The target is the large ribosomal subunit protein bL21 from the Parcubacteria group, or possibly one domain of it. The binding site spans several strands and neighbouring loops, mixing hydrophobic and polar side chains.

Target sequence: MFAIIETGGKQYKVTSGEKLKVEKLGLKAGESVMFENVLLTNDGKETMIGQPYLKGTAVKAKVLAEGKDKKKIVFRFHSKTRYRKLKGHRQQHTLIEIETVA

Starting 80-residue minibinder: GPSAREKAKSFAKRVKKVLKKNGIDPDEILESDSIRDNLEDILEDLGAKDLIKEMERIFGKNPKDFSRNMAVFIAELLSQ

Nothing here has been made or assayed; all structures and binding outcomes are computed. Each round changes the incumbent, the best binder so far, and swapped residues always belong to the binder.

## Round 1: positions 34 and 67

Leucine goes in place of Ser34, a loop residue against target Lys10 and Tyr12, and asparagine in place of Ser67, which hydrogen-bonds to target Glu6 and touches Pro52 and Tyr53. Predicted affinity decreases sharply relative to the incumbent. No reliable binding pose emerges. Larger side chains may crowd these spots, but neither swap can be singled out.

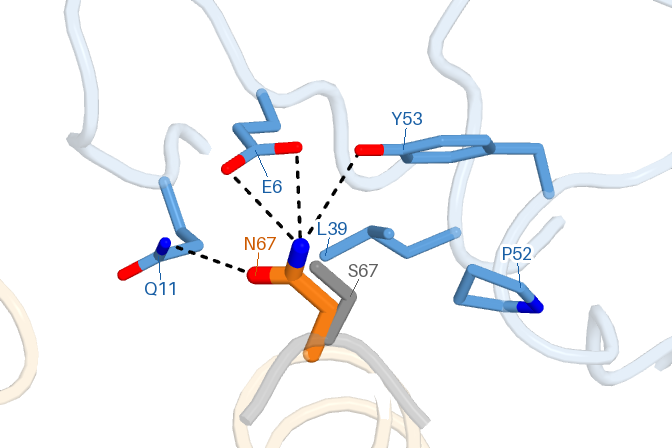
Asparagine (orange) in place of Ser67 (gray), with target Glu6, Pro52 and Tyr53 among the residues in blue. Throughout, dashed lines are the polar contacts of just the one model drawn; the text follows the consensus of the predictions, so the two can differ.

## Round 2: position 71

Threonine goes in place of Ala71, in helix 5, which grazes target Leu39, Leu40 and Ile49. The prediction is an improvement on the incumbent, and the swap is kept. In a shifted pose, Thr71 packs against target Leu39 and hydrogen-bonds to the Pro52 backbone. Its methyl and hydroxyl probably suit this partly hydrophobic, partly polar spot.

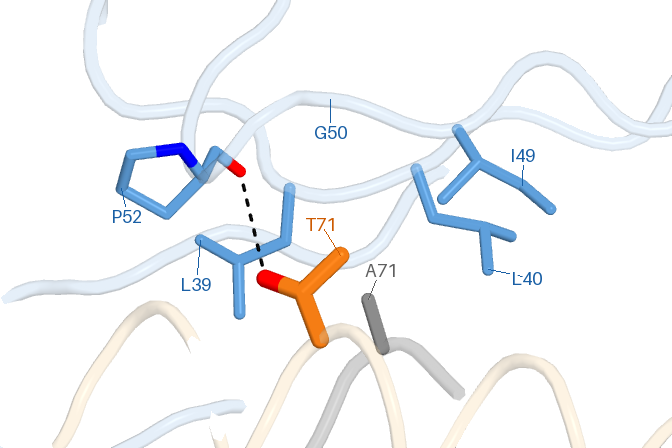
Threonine in place of Ala71, with target Leu39, Leu40, Ile49 and Pro52.

## Round 3: position 37

Serine goes in place of Asp37, in helix 3, which forms a salt bridge with target Lys10. This should make binding no different, so the incumbent stays. The pose shifts and Ser37 finds no lasting partner, suggesting that the bridge contributes little.

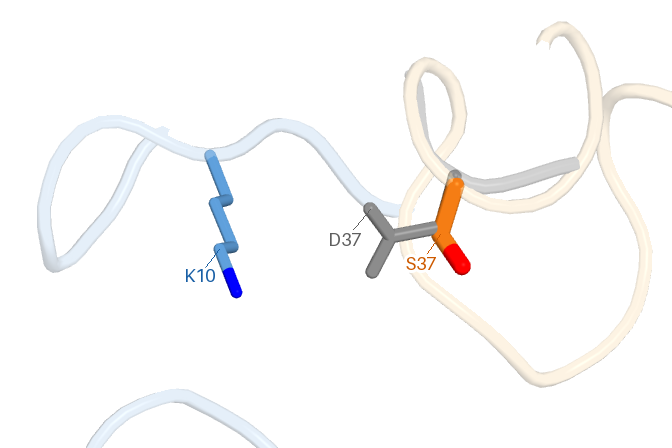
Serine in place of Asp37, with target Lys10.

## Round 4: positions 24 and 70

Methionine goes in place of Ile24, a loop residue without steady target contact, and arginine in place of Met70, which lies against target Gln11. The computed outcome is negative for binding. Met24 brushes target His78, and Arg70 forms a salt bridge with target Glu6. However, the pose moves, binder Ser67 loses its hydrogen bonds to target Glu6 and Tyr53, and binder Phe66 leaves Gln11. These losses may outweigh the bridge, though neither swap is tested alone.

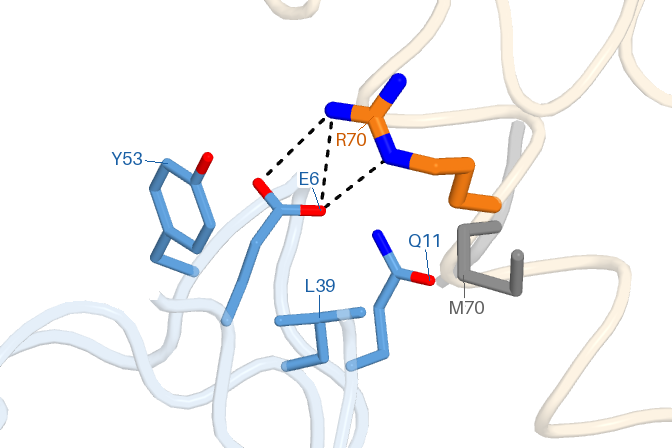
Arginine in place of Met70, with target Glu6, Gln11, Leu39 and Tyr53.

## Round 5: position 78

Isoleucine goes in place of Leu78, which rests on target Phe2 and Leu40 near the end of helix 5. Modelled association is favored over the incumbent, and the swap carries forward. Ile78 retains only the Leu40 packing, and binder Glu28 loses a hydrogen bond to target His78. Isoleucine's shape may fit better, but the contacts do not explain the gain.

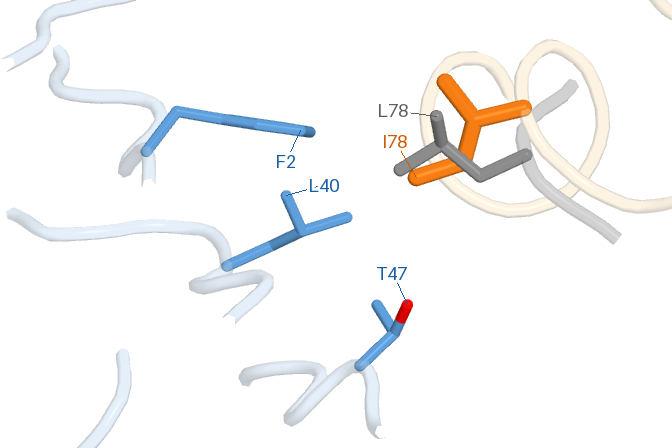
Isoleucine in place of Leu78, with target Phe2, Leu40 and Thr47.

## Round 6: position 4

Serine goes in place of Ala4, in helix 1 and clear of the target. With this swap, affinity is expected to fall. Ser4 also touches no target residue, but the pose shifts, costing binder Glu31 its salt bridge to target Lys13 and binder Ser34 its contact with target Tyr12. Serine favors helices less than alanine does, so the effect may travel through the fold.

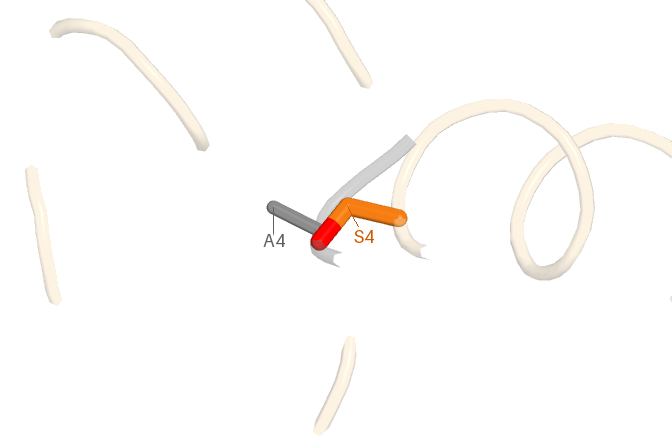
Serine in place of Ala4, with no target residue close enough to draw.

## Round 7: position 68

Glutamine goes in place of Arg68, in helix 5, which just reaches target Pro52. Predicted affinity is maintained, and the incumbent stands. Gln68 settles against target Gln51, a contact apparently too peripheral to matter.

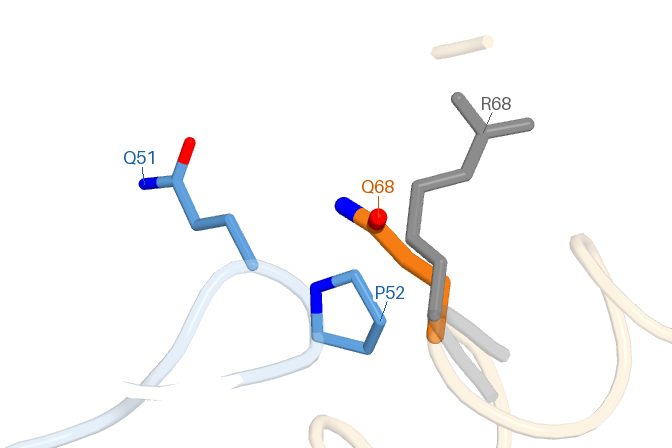
Glutamine in place of Arg68, with target Gln51 and Pro52.

## Round 8: positions 68 and 75

Histidine goes in place of Arg68, and serine in place of Ala75, which sits against target Ile49. The prediction is no change from the incumbent, which stays. His68 skims target Gln51 and Pro52, while Ser75 preserves the Ile49 contact, probably because it is nearly as small as alanine.

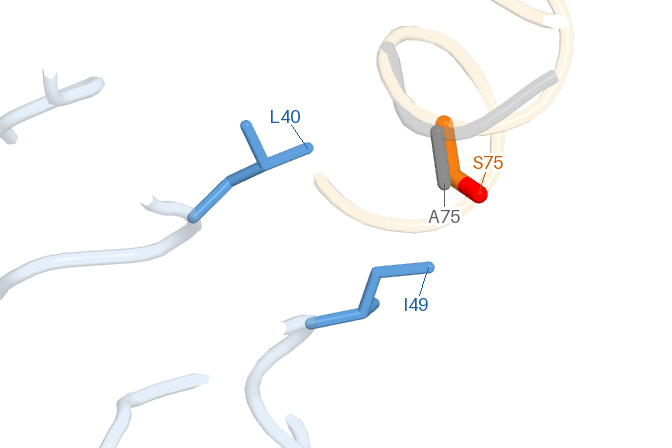
Serine in place of Ala75, with target Leu40 and Ile49.

## Round 9: positions 36 and 60

Lysine goes in place of Arg36, in helix 3, which brushes target Gly9 and Gln11, and asparagine in place of Gly60, in helix 4 and off the interface. The pair should make binding tighter, and both are retained. Lys36 only grazes target Gln11, and Asn60 makes no lasting contact. Target Leu40 now packs against binder Ile74 instead of Ile78, and binder Asp37 loses a salt bridge to target Arg90. The gain may be indirect, and neither swap can be credited alone.

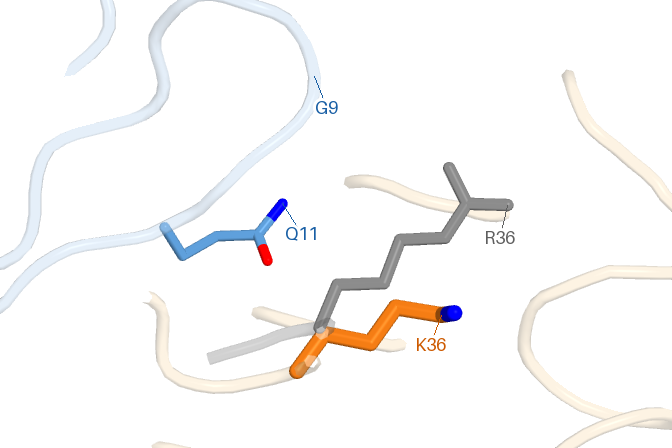
Lysine in place of Arg36, with target Gly9 and Gln11.

## Round 10: position 64

Arginine goes in place of Lys64, a helix 5 residue with no steady target partner. The computed outcome is flat for binding, and Lys64 stays. Arg64 likewise finds no partner, and conserving the charge presumably disturbs little.

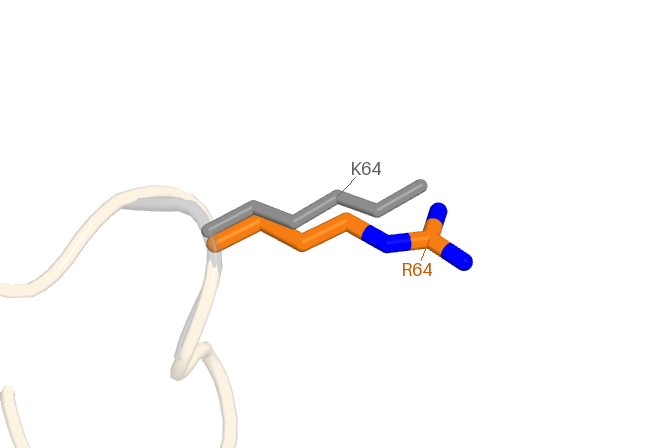
Arginine in place of Lys64, with no target residue nearby.

## Round 11: position 68

Glutamine in place of Arg68, which still grazes target Pro52, is tried on the updated incumbent. Modelled association is on par, and the swap is dropped. The pose shifts, with Gln68 against target Gln51 and Pro52 and binder Thr71 against target Gly50. This extra packing along the loop seems to add little.

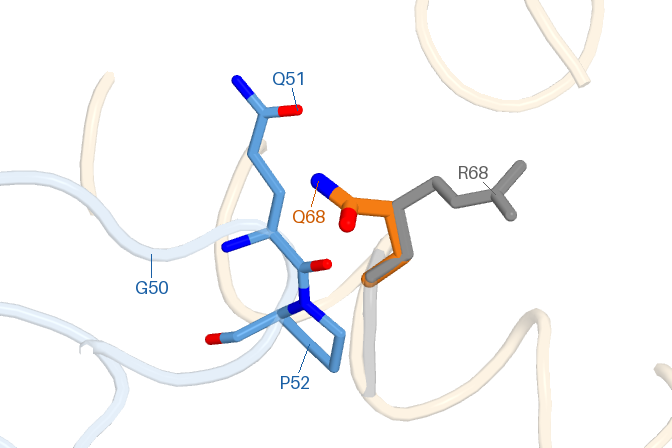
Glutamine in place of Arg68, with target Gly50, Gln51 and Pro52.

## Round 12: positions 18 and 68

Leucine goes in place of Val18, in helix 1 and away from the target, alongside glutamine in place of Arg68. Affinity is expected to hold steady, so neither is kept. The added contacts of round 11 recur, and Leu18 remains off the interface, where the fold apparently accommodates it.

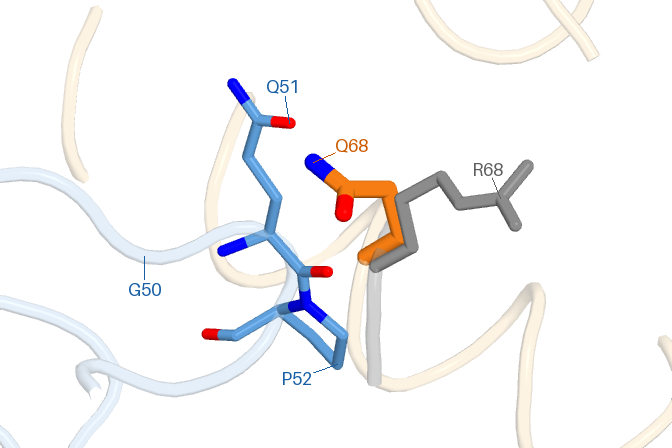
Glutamine in place of Arg68, beside target Gly50, Gln51 and Pro52.

## Round 13: positions 34 and 78

Asparagine goes in place of Ser34, which lies against target Lys10 and Tyr12, and leucine in place of Ile78, now only lightly touching target Phe2, Leu40 and Thr47. Predicted affinity decreases steeply. Yet Asn34 keeps serine's contacts and adds a hydrogen bond to the target's Gln11 backbone, while Leu78 packs against target Phe2 and Leu40, as binder Ile74 loses Leu40. The contacts hardly explain so large a drop. Undoing round 5 may contribute, as may enlarging position 34.

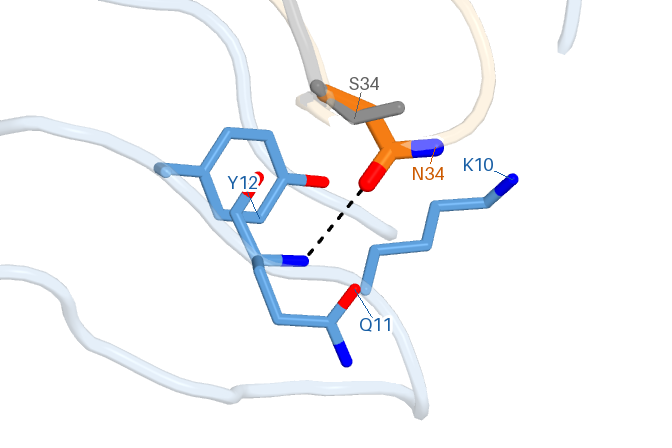
Asparagine in place of Ser34, with target Lys10, Gln11 and Tyr12.

## Round 14: position 33

Glycine goes in place of Asp33, a loop residue salt-bridged to target Lys72. The prediction is level with the incumbent, which remains. Gly33 merely brushes target Gln11 and Tyr12, so this bridge also appears dispensable.

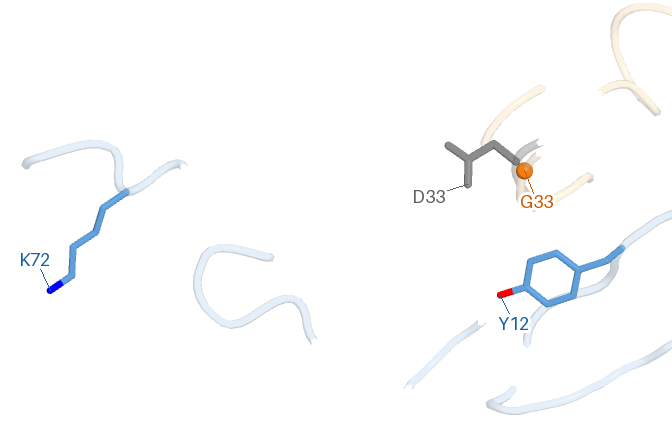
Glycine in place of Asp33, with target Tyr12 and Lys72.

## Round 15: position 9

Arginine goes in place of Lys9, in helix 1 and out of contact with the target. Binding should be no different, and Lys9 stays. Arg9 also lies off the interface, where either positive side chain seems to serve.

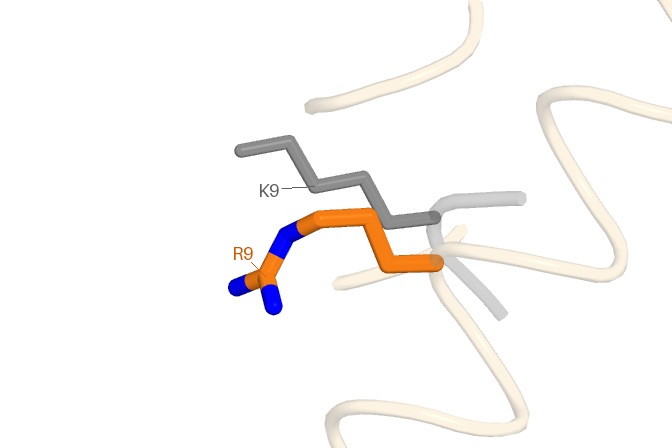
Arginine in place of Lys9, with no target residue nearby.

## Round 16: positions 23 and 35

Asparagine goes in place of Gly23, a loop residue off the interface, and methionine in place of Ile35, in helix 3. Ile35 packs against target Ile4, Gln11 and Tyr12 and shares a backbone hydrogen bond with Gln11. The computed outcome is strongly negative for binding. Asn23 makes no steady contact, and Met35 keeps only the Gln11 packing. Binder Ser34, Asp37 and Phe66 also lose contacts. Flexible methionine probably anchors less well than branched isoleucine, although losing the glycine could also matter.

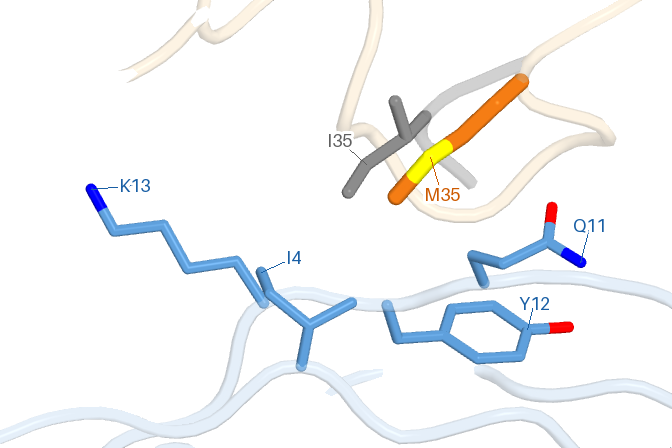
Methionine in place of Ile35, with target Ile4, Gln11, Tyr12 and Lys13.

## Round 17: position 28

Alanine goes in place of Glu28, in helix 2, which skims target Arg76, Phe77 and His78. Modelled association is on par with the incumbent, and the swap is not kept. Ala28 gives up those faint contacts, suggesting that they carry little weight.

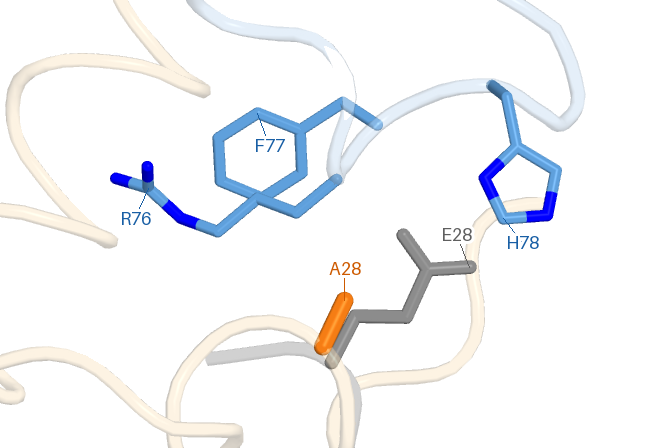
Alanine in place of Glu28, with target Arg76, Phe77 and His78.

## What the predictions favor

The best design is the round 9 binder, carrying Lys36, Asn60, Thr71 and Ile78. It has a confidently modelled interface and is predicted to bind far better than the start.

Final sequence: GPSAREKAKSFAKRVKKVLKKNGIDPDEILESDSIKDNLEDILEDLGAKDLIKEMERIFNKNPKDFSRNMTVFIAELISQ

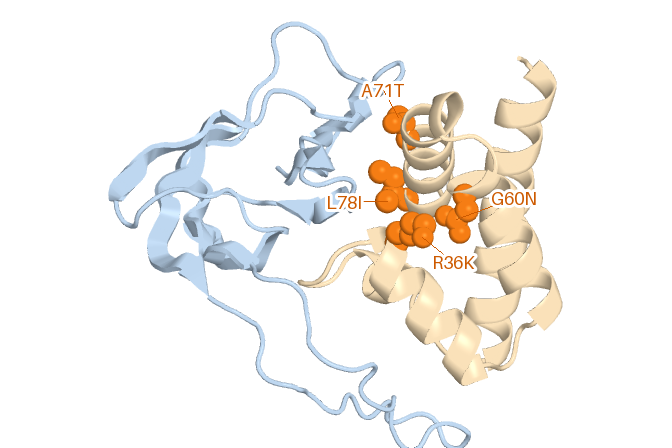
The final complex, with the target pale blue, the binder pale orange and side chains differing from the start as orange spheres.

The predictions favor two main contact regions. In the first, compact Ser34 and branched Ile35 of the binder meet the target around Gln11 and Tyr12, with a backbone hydrogen bond from position 35. In the second, helix 5 supplies small hydroxyl-bearing residues: Ser67 for target Glu6 and Tyr53, and Thr71 for target Leu39 and the Pro52 backbone. Around them, uncharged Phe66 and Met70 cover target Gln11, hydrophobic Ile74 meets target Ile4 and Leu40, and a small residue at 75 faces target Ile49. Isoleucine is preferred over leucine at 78.

Binder positions 28, 33, 37 and 68 tolerate the swaps tried, and neither extra salt bridges nor extra packing guarantee better predicted binding. The results argue against serine at 4 and, with the caveat that these come only in paired swaps, against larger residues at 34 or 67, methionine at 35 and arginine at 70.